Designing an antibody Fv against a Bradyrhizobium DUF465 domain-containing protein

Target: MSSKIEQTASEIADIRLLVQRLRRVEAWRRKRFERAIQELDREKTVLDRSKVIRIAQLYTAVSVRRKAIEAGVVKP

Starting Fv (heavy chain H:, light chain L:, each numbered sequentially): VH: EVQLQQSGAELVKPGASVKLSCKASGYTFTDYRMHWVKQRPGRGLEWIGRIYPGDGYTKYNEKFKSKATLTVDKPSSTAYMQLSSLTSEDSAVYYCARFNLPNLFAIDYWGQGTTLTVSS VL: QAVVTQESALTTSPGETVTLTCRSSTGAVAEGYLANWVQEKPDHLFTGLIGGTSDRLPGVPARFSGSLIGNKAALTITGAQTEDEAIYFCALFYSSVWVFGGGTKLTVL

Folding the sequences together gives this model.
Amino acid sequence: MSSKIEQTASEIADIRLLVQRLRRVEAWRRKRFERAIQELDREKTVLDRSKVIRIAQLYTAVSVRRKAIEAGVVKP
Amino acid sequence: EVQLQQSGAELVKPGASVKLSCKASGYTFTDYRMHWVKQRPGRGLEWIGRIYPGDGYTKYNEKFKSKATLTVDKPSSTAYMQLSSLTSEDSAVYYCARFNLPNLFAIDYWGQGTTLTVSS
Amino acid sequence: QAVVTQESALTTSPGETVTLTCRSSTGAVAEGYLANWVQEKPDHLFTGLIGGTSDRLPGVPARFSGSLIGNKAALTITGAQTEDEAIYFCALFYSSVWVFGGGTKLTVL
């Protein structure tokens, strides 16, 4: 097996591990965002719009980065 | 398949009350908020309010707070909206719509609408 | 009291890309406004398209996409088709209440 094929396989495996880690962070941030919206909808918390916007931004940022890496648009 | 089946058209006199229904099927009724929306020609859509069938918690658009009352019957998977002290301004098509907060942050399914006509 | 503003009408042609916008009177639209896009076709047929700003609902064609552009929520139809002729409403979440825009009538000629 050529060393070029091994390097490509190693790069693919590294990308898969990064995407897996990003999907875990994405899932945690999505749950936080869902809970924030549910709490705001219930008027059960002192959360305000600016705090909910920041929570949404954190989720969106990891989601966009994960999708870009999966599509090959951005390097790890 | 998710379906929201609304009650039939209503013709009522000013000052009366009416109770519109929305029967849900194809999903766990108590897991999703049900929203109510008013449509008049040329005036777009107005959000009336929503109810969480799991515990009956409601939130209303302030404009409709004294007009509309949202309730549910869990055993029949049916949401209700009562409109009181009817005037010609209440003549509209009324929709129930499911909000999928758990998964999509989306108004994903709509009922077919109930036409209410308030006429002297 | 928030007002949500949309173009009243837009015209496009089959195969063209068209973008509908959704503006909030309170300022820039952000992800926390949960921008929704809903399609109305004749006989009061409402179909959800987009939720949470950019999440396409199951069964919605890939030509529909949601985003934030220039402080507005946007619905982009890439390669419009004749069946896309409809009225499109956006809705924004203001903490615990929703506000709909006036709707955009899209004509595809």

Every structure and effect described here comes from computer prediction, and none has been measured.

Step 1. Q: Do H:L101Y and L:F93L weaken or strengthen predicted binding? A: They weaken it. In the starting design, H:L101 in CDR-H3 rests against target I37 and Q38, and L:F93 in CDR-L3 also meets I37. The variant has no reliable pose, so its contacts are unknown. Enlarging one side chain while shrinking the other may spoil the fit around I37. The starting design remains the current lead.

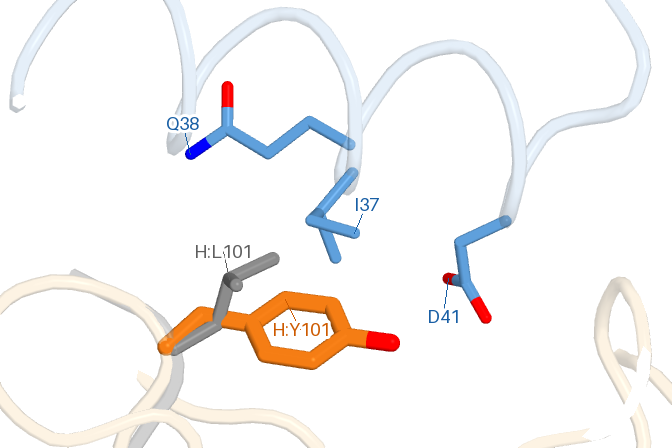
H:L101Y overlaid on the earlier pose near target I37, Q38 and D41, with the old side chain gray, the new one orange and target residues blue. Throughout, dashed lines are the polar contacts of just the one model drawn; the text follows the consensus of the predictions, so the two can differ.

Step 2. Q: What do H:P102N and L:G32F do to modelled binding? A: They enhance it. L:G32 in CDR-L1 only grazes the target, whereas phenylalanine lies against target I53 and A56, taking over from L:A30 and L:E31. Position H:102 stays peripheral, though neighboring H:L101 gains a backbone hydrogen bond to target Q38. Covering a nonpolar patch with a ring plausibly helps, but the replacements are not tested separately. Both enter the current lead.

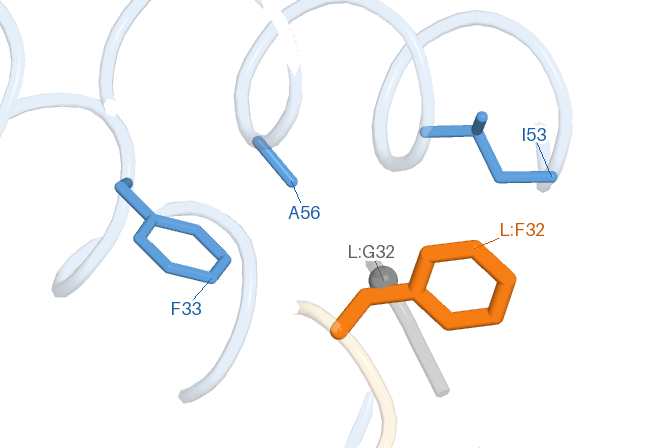
L:G32F with target F33, I53 and A56.

Step 3. Q: Plainly, are H:Y52D and H:D55F expected to help or harm binding? A: Harm, and badly. In the current lead, these CDR-H2 residues share target R42: H:Y52 leans on it and H:D55 forms a salt bridge. The variant cannot be placed with confidence. An aromatic and an acid are still on offer, so their exact positions probably matter. Neither replacement is kept.

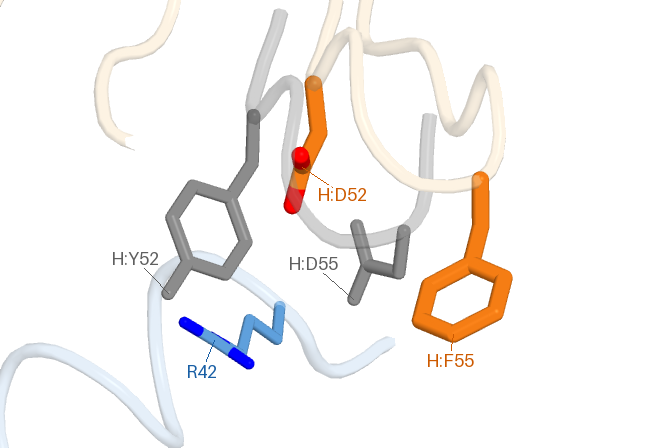
H:Y52D and H:D55F with target R42.

Step 4. Q: What is the computed verdict on H:F105K and L:S96A? A: Strongly detrimental. H:F105 in CDR-H3 covers target R30, F33, E34 and I37, while L:S96 hydrogen-bonds to target E43. No dependable pose emerges. Lysine would bring charge to a partly greasy surface, and alanine has no hydroxyl for E43, so either could be costly. The current lead stands.

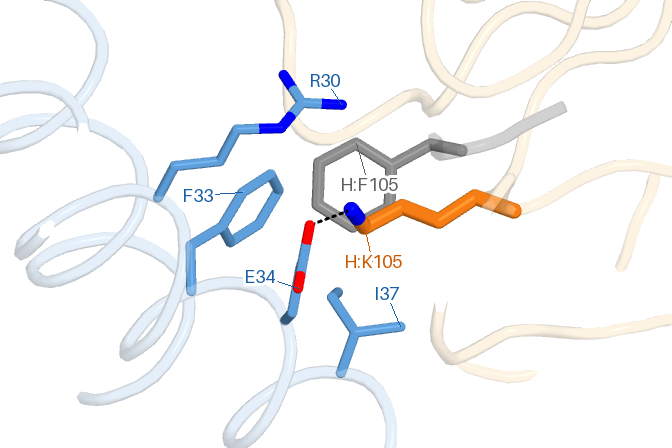
H:F105K with target R30, F33, E34 and I37.

Step 5. Q: Is binding predicted to weaken or strengthen with L:S54Y and L:S95E? A: To weaken. The tyrosine in CDR-L2 reaches target T60, but L:S95 gives up its contact with target L40 and its hydrogen bond to R49. Glutamate looks like a natural partner for that arginine, yet only brushes it. L:S96 also trades its hydrogen bond to target E43 for one to the L40 backbone. The losses seem to outweigh the gains, and the pair is dropped.

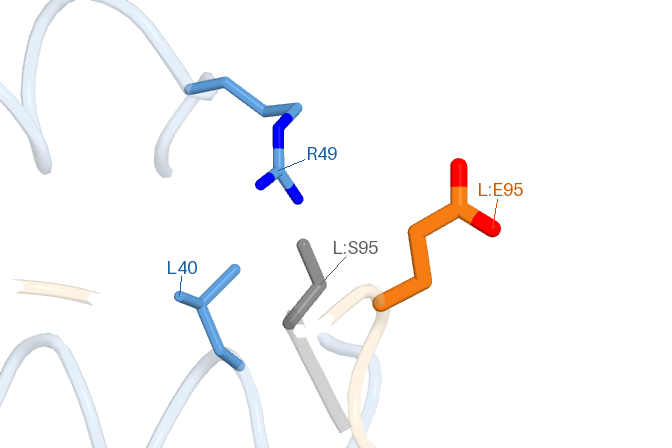
L:S95E with target L40 and R49.

Step 6. Q: How do H:K59Y and H:F105M affect modelled binding? A: They impair it. H:K59 in CDR-H2 forms a salt bridge with target E43, which tyrosine cannot reproduce. Methionine keeps H:105 nonpolar but lacks the flat ring that lies across target F33 and I37. With no trustworthy pose, these explanations remain inferences. The current lead is unchanged.

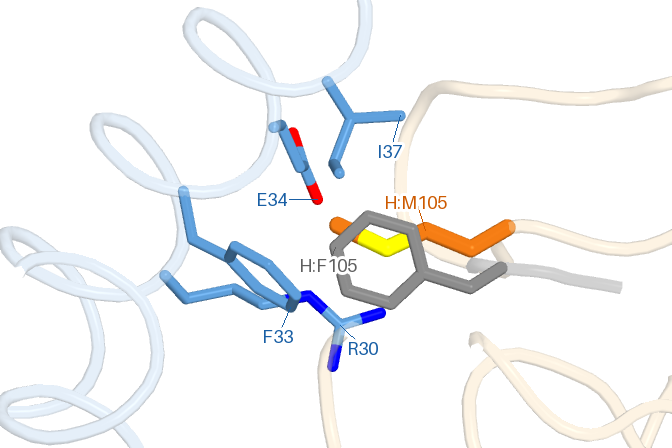
H:F105M with target R30, F33, E34 and I37.

Step 7. Q: Do H:N103Y and L:F93W help or harm predicted binding? A: They help. The larger tryptophan keeps contact with target I37 and reaches L40. H:Y103 loses the backbone hydrogen bond to target R30, but H:L104 now rests on R30 as H:F105 leaves R30 and F33. H:K59 gains a salt bridge and a hydrogen bond with target D41. The benefit may come from this wider rearrangement, and both replacements join the current lead.

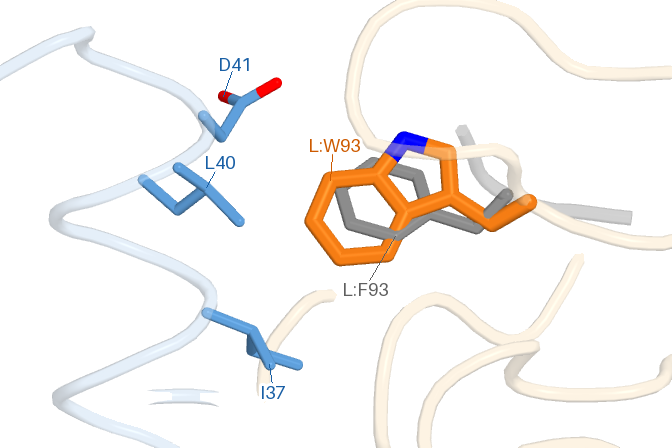
L:F93W with target I37, L40 and D41.

Step 8. Q: What verdict does the prediction give on L:L34I and L:D55Q? A: Detrimental. L:L34 in CDR-L1 touches target F33 and I37, but isoleucine, which branches closer to the backbone, retains only I37. In CDR-L2, the salt bridge from L:D55 to target R30 becomes neutral hydrogen bonds to R30 and Y59. Shape and charge pairing may both suffer, despite extra contacts from L:F32. Neither is retained.

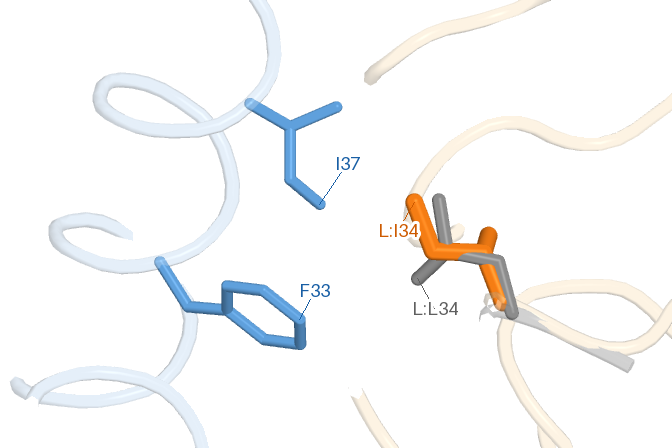
L:L34I with target F33 and I37.

Step 9. Q: Do H:L104F and L:F32Q weaken or strengthen computed binding? A: They weaken it. H:L104 nestles against target R30, F33, E34 and I37, while phenylalanine there merely skims R30, suggesting that the ring does not fit. Polar L:Q32 holds target I53 but loses A56, and L:S95 loses its hydrogen bond to target R49. The current lead stays.

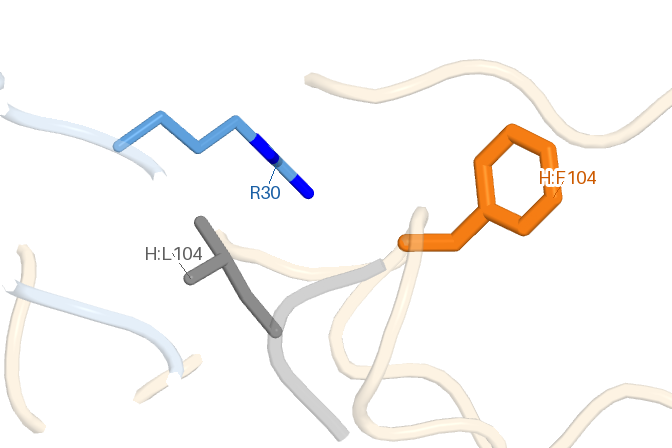
H:L104F near target R30, with the old binder overlaid on the new pose.

Step 10. Q: What happens to predicted binding with H:D55P and L:Y94L? A: It is impaired. Proline removes the salt bridge from H:55 to target R42, and nearby H:K59 loses its charge pairing with target D41 and E43, perhaps because the loop shifts. L:Y94 in CDR-L3 has only a faint contact with target R49 to lose, so the CDR-H2 change is the likelier cause. Both are discarded.

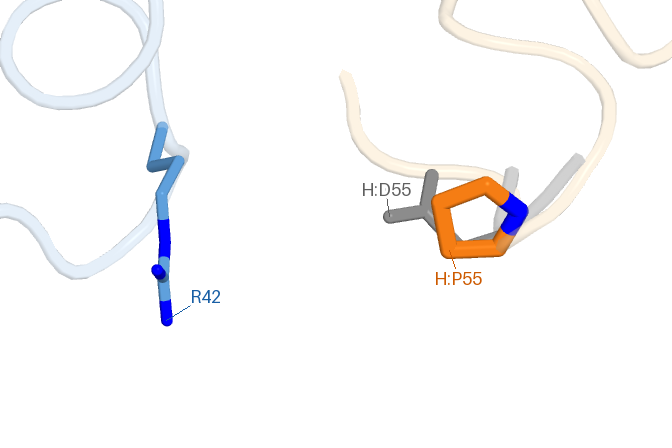
H:D55P with target R42.

Step 11. Q: Are L:F32R and L:W93F modelled as helping or harming binding? A: Harming, severely. The current lead sets L:F32 against target I53 and A56, and L:W93 against I37 and L40. The variant yields no convincing pose. Arginine would put positive charge on a nonpolar patch near target R49, and the smaller ring at L:93 may no longer reach L40. Neither is adopted.

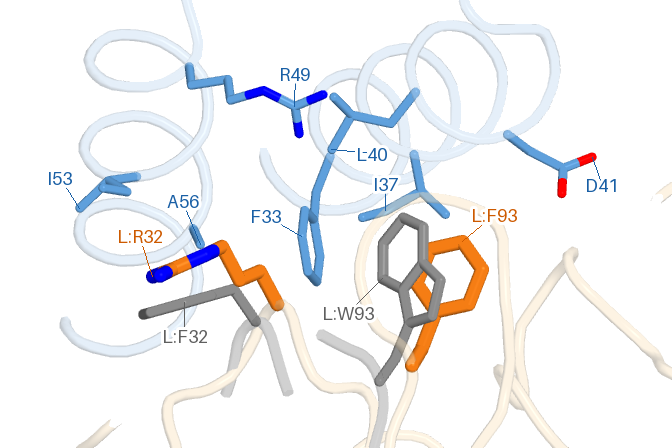
L:F32R and L:W93F with target F33, I37, L40, D41, R49, I53 and A56.

Step 12. Q: And the predicted verdict on H:Y57W and L:F32W? A: Roughly neutral. In CDR-H2, H:57 exchanges a hydrogen bond to target E43 for contact with R42 and K44. L:W32 preserves the contacts with target I53 and A56 and adds Q57. Both sites appear to tolerate a larger aromatic, though opposing effects could cancel. The current lead is retained.

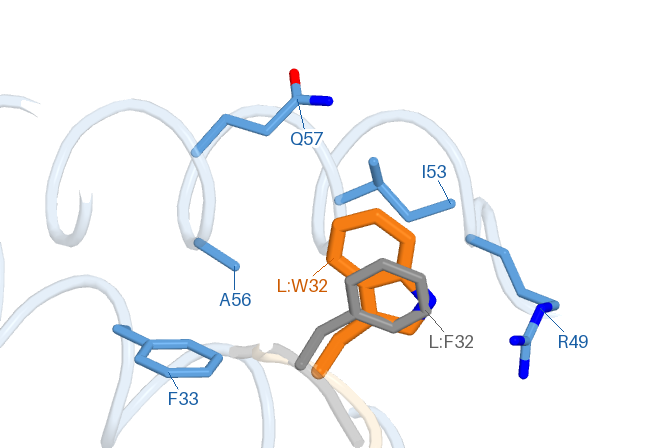
L:F32W with target F33, R49, I53, A56 and Q57.

Step 13. Q: Should H:L104I and L:W93F weaken or strengthen binding in the model? A: They weaken it sharply, leaving no credible pose. Isoleucine may not match the fit of leucine against target R30, F33, E34 and I37. L:W93F again accompanies a large drop, hinting that tryptophan matters beside I37 and L40, although it is never reverted alone. Both are set aside.

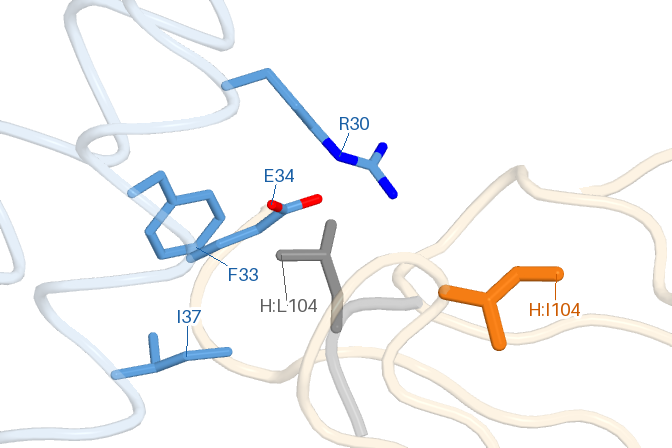
H:L104I overlaid on the earlier pose near target R30, F33, E34 and I37.

Step 14. Q: What do H:N102F and L:D55T do to computed binding? A: They impair it greatly. H:N102 only grazes target R30 and E34, so its contacts say little about why, and the variant has no reliable pose. Threonine at L:55 cannot form the salt bridge to R30, which echoes step 8 and suggests that the acid is valuable. The current lead holds.

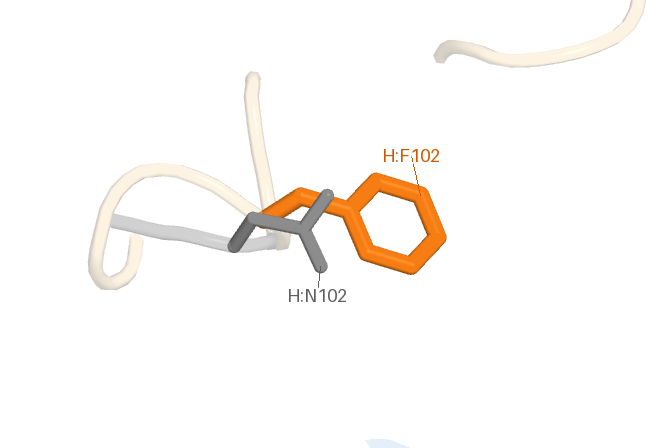
H:N102F overlaid on the earlier pose, with no target residue close enough to draw.

Step 15. Q: Are H:R50H and L:F32V expected to help or harm binding? A: Harm. H:R50 in CDR-H2 grips target D41 through a salt bridge and a hydrogen bond to its backbone, while the shorter, mostly neutral histidine hardly reaches it. Valine at L:32 keeps target I53 but loses A56, as glutamine did. Reach probably matters at both sites, and neither replacement is kept.

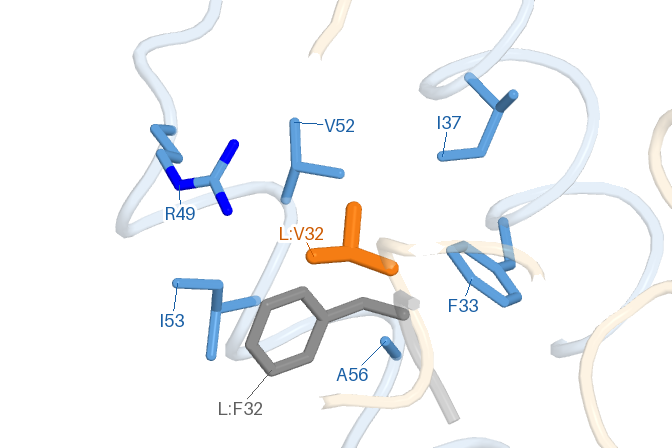
L:F32V with target F33, I37, R49, V52, I53 and A56.

Step 16. Q: What is the modelled verdict on H:K59A and H:F105V? A: Detrimental. H:K59 pairs with target D41 and E43, whereas alanine makes no lasting contact. H:105 shifts from target D41 to I37, and H:L104 loses I37 while gaining Y59. The missing positive charge is a plausible cause, though valine may contribute. The current lead is unchanged.

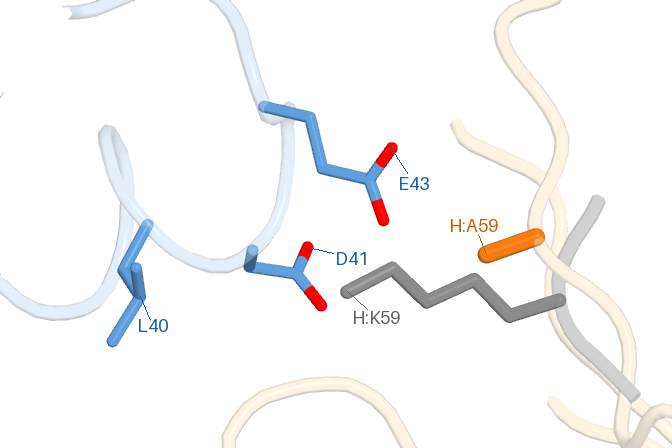
H:K59A with target L40, D41 and E43.

Step 17. Q: Do L:E31T and L:S95P weaken or strengthen predicted binding? A: They strengthen it greatly. L:E31 in CDR-L1 lies against target Y59, while the smaller threonine meets F33 and hydrogen-bonds to T60. L:P95 surrenders the hydrogen bond to target R49 but settles against L40. L:F32 also gains L40 and R49, and H:N102 gains a backbone hydrogen bond to target R30. Compact, uncharged side chains may let the light chain sit more snugly, though their separate shares are unknown. Both enter the current lead.

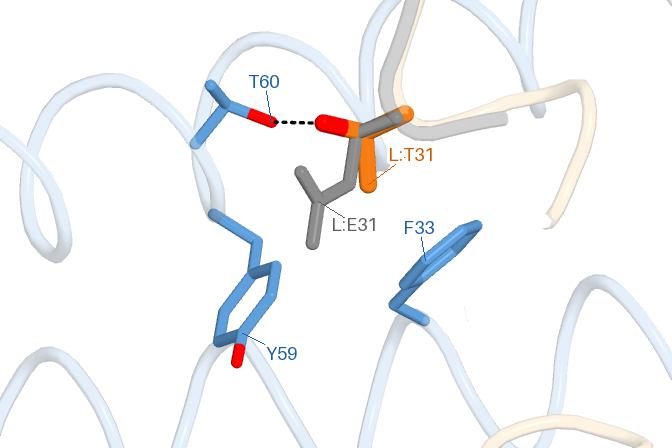
L:E31T with target F33, Y59 and T60.

The best design overall carries H:P102N, H:N103Y, L:E31T, L:G32F, L:F93W and L:S95P. Its predicted binding is far better than the starting design's, and its modelled interface is moderately confident.

Final Fv: VH: EVQLQQSGAELVKPGASVKLSCKASGYTFTDYRMHWVKQRPGRGLEWIGRIYPGDGYTKYNEKFKSKATLTVDKPSSTAYMQLSSLTSEDSAVYYCARFNLNYLFAIDYWGQGTTLTVSS VL: QAVVTQESALTTSPGETVTLTCRSSTGAVATFYLANWVQEKPDHLFTGLIGGTSDRLPGVPARFSGSLIGNKAALTITGAQTEDEAIYFCALWYPSVWVFGGGTKLTVL

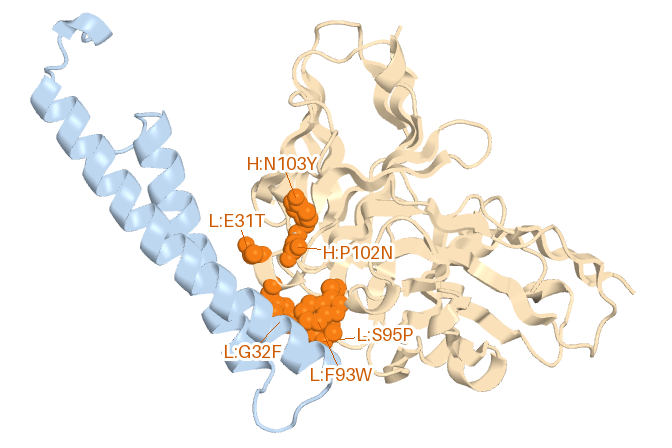
The final complex, with the target pale blue, the binder pale orange and side chains that differ from the start as orange spheres.

What does this target want from a binder? Since the replacements come in pairs, preferences at single positions are inferred. The predictions favor well-fitted nonpolar cover for the helical surface around target F33, I37, L40 and I53: leucines at H:101, H:104 and L:34, phenylalanine at H:105, tryptophan at L:93 and a large aromatic at L:32. Alongside these, they favor threonine at L:31 for target T60 and proline at L:95 for target L40.

They also favor complementary charges around that surface: H:R33, H:R50 and H:K59 for target D41, H:K59 for E43, H:D55 for R42 and L:D55 for R30. They argue against removing these salt bridges, putting charge at L:32 or H:105, shrinking the rings at L:32 and L:93, or assuming that isoleucine or an aromatic can stand in for a well-seated leucine.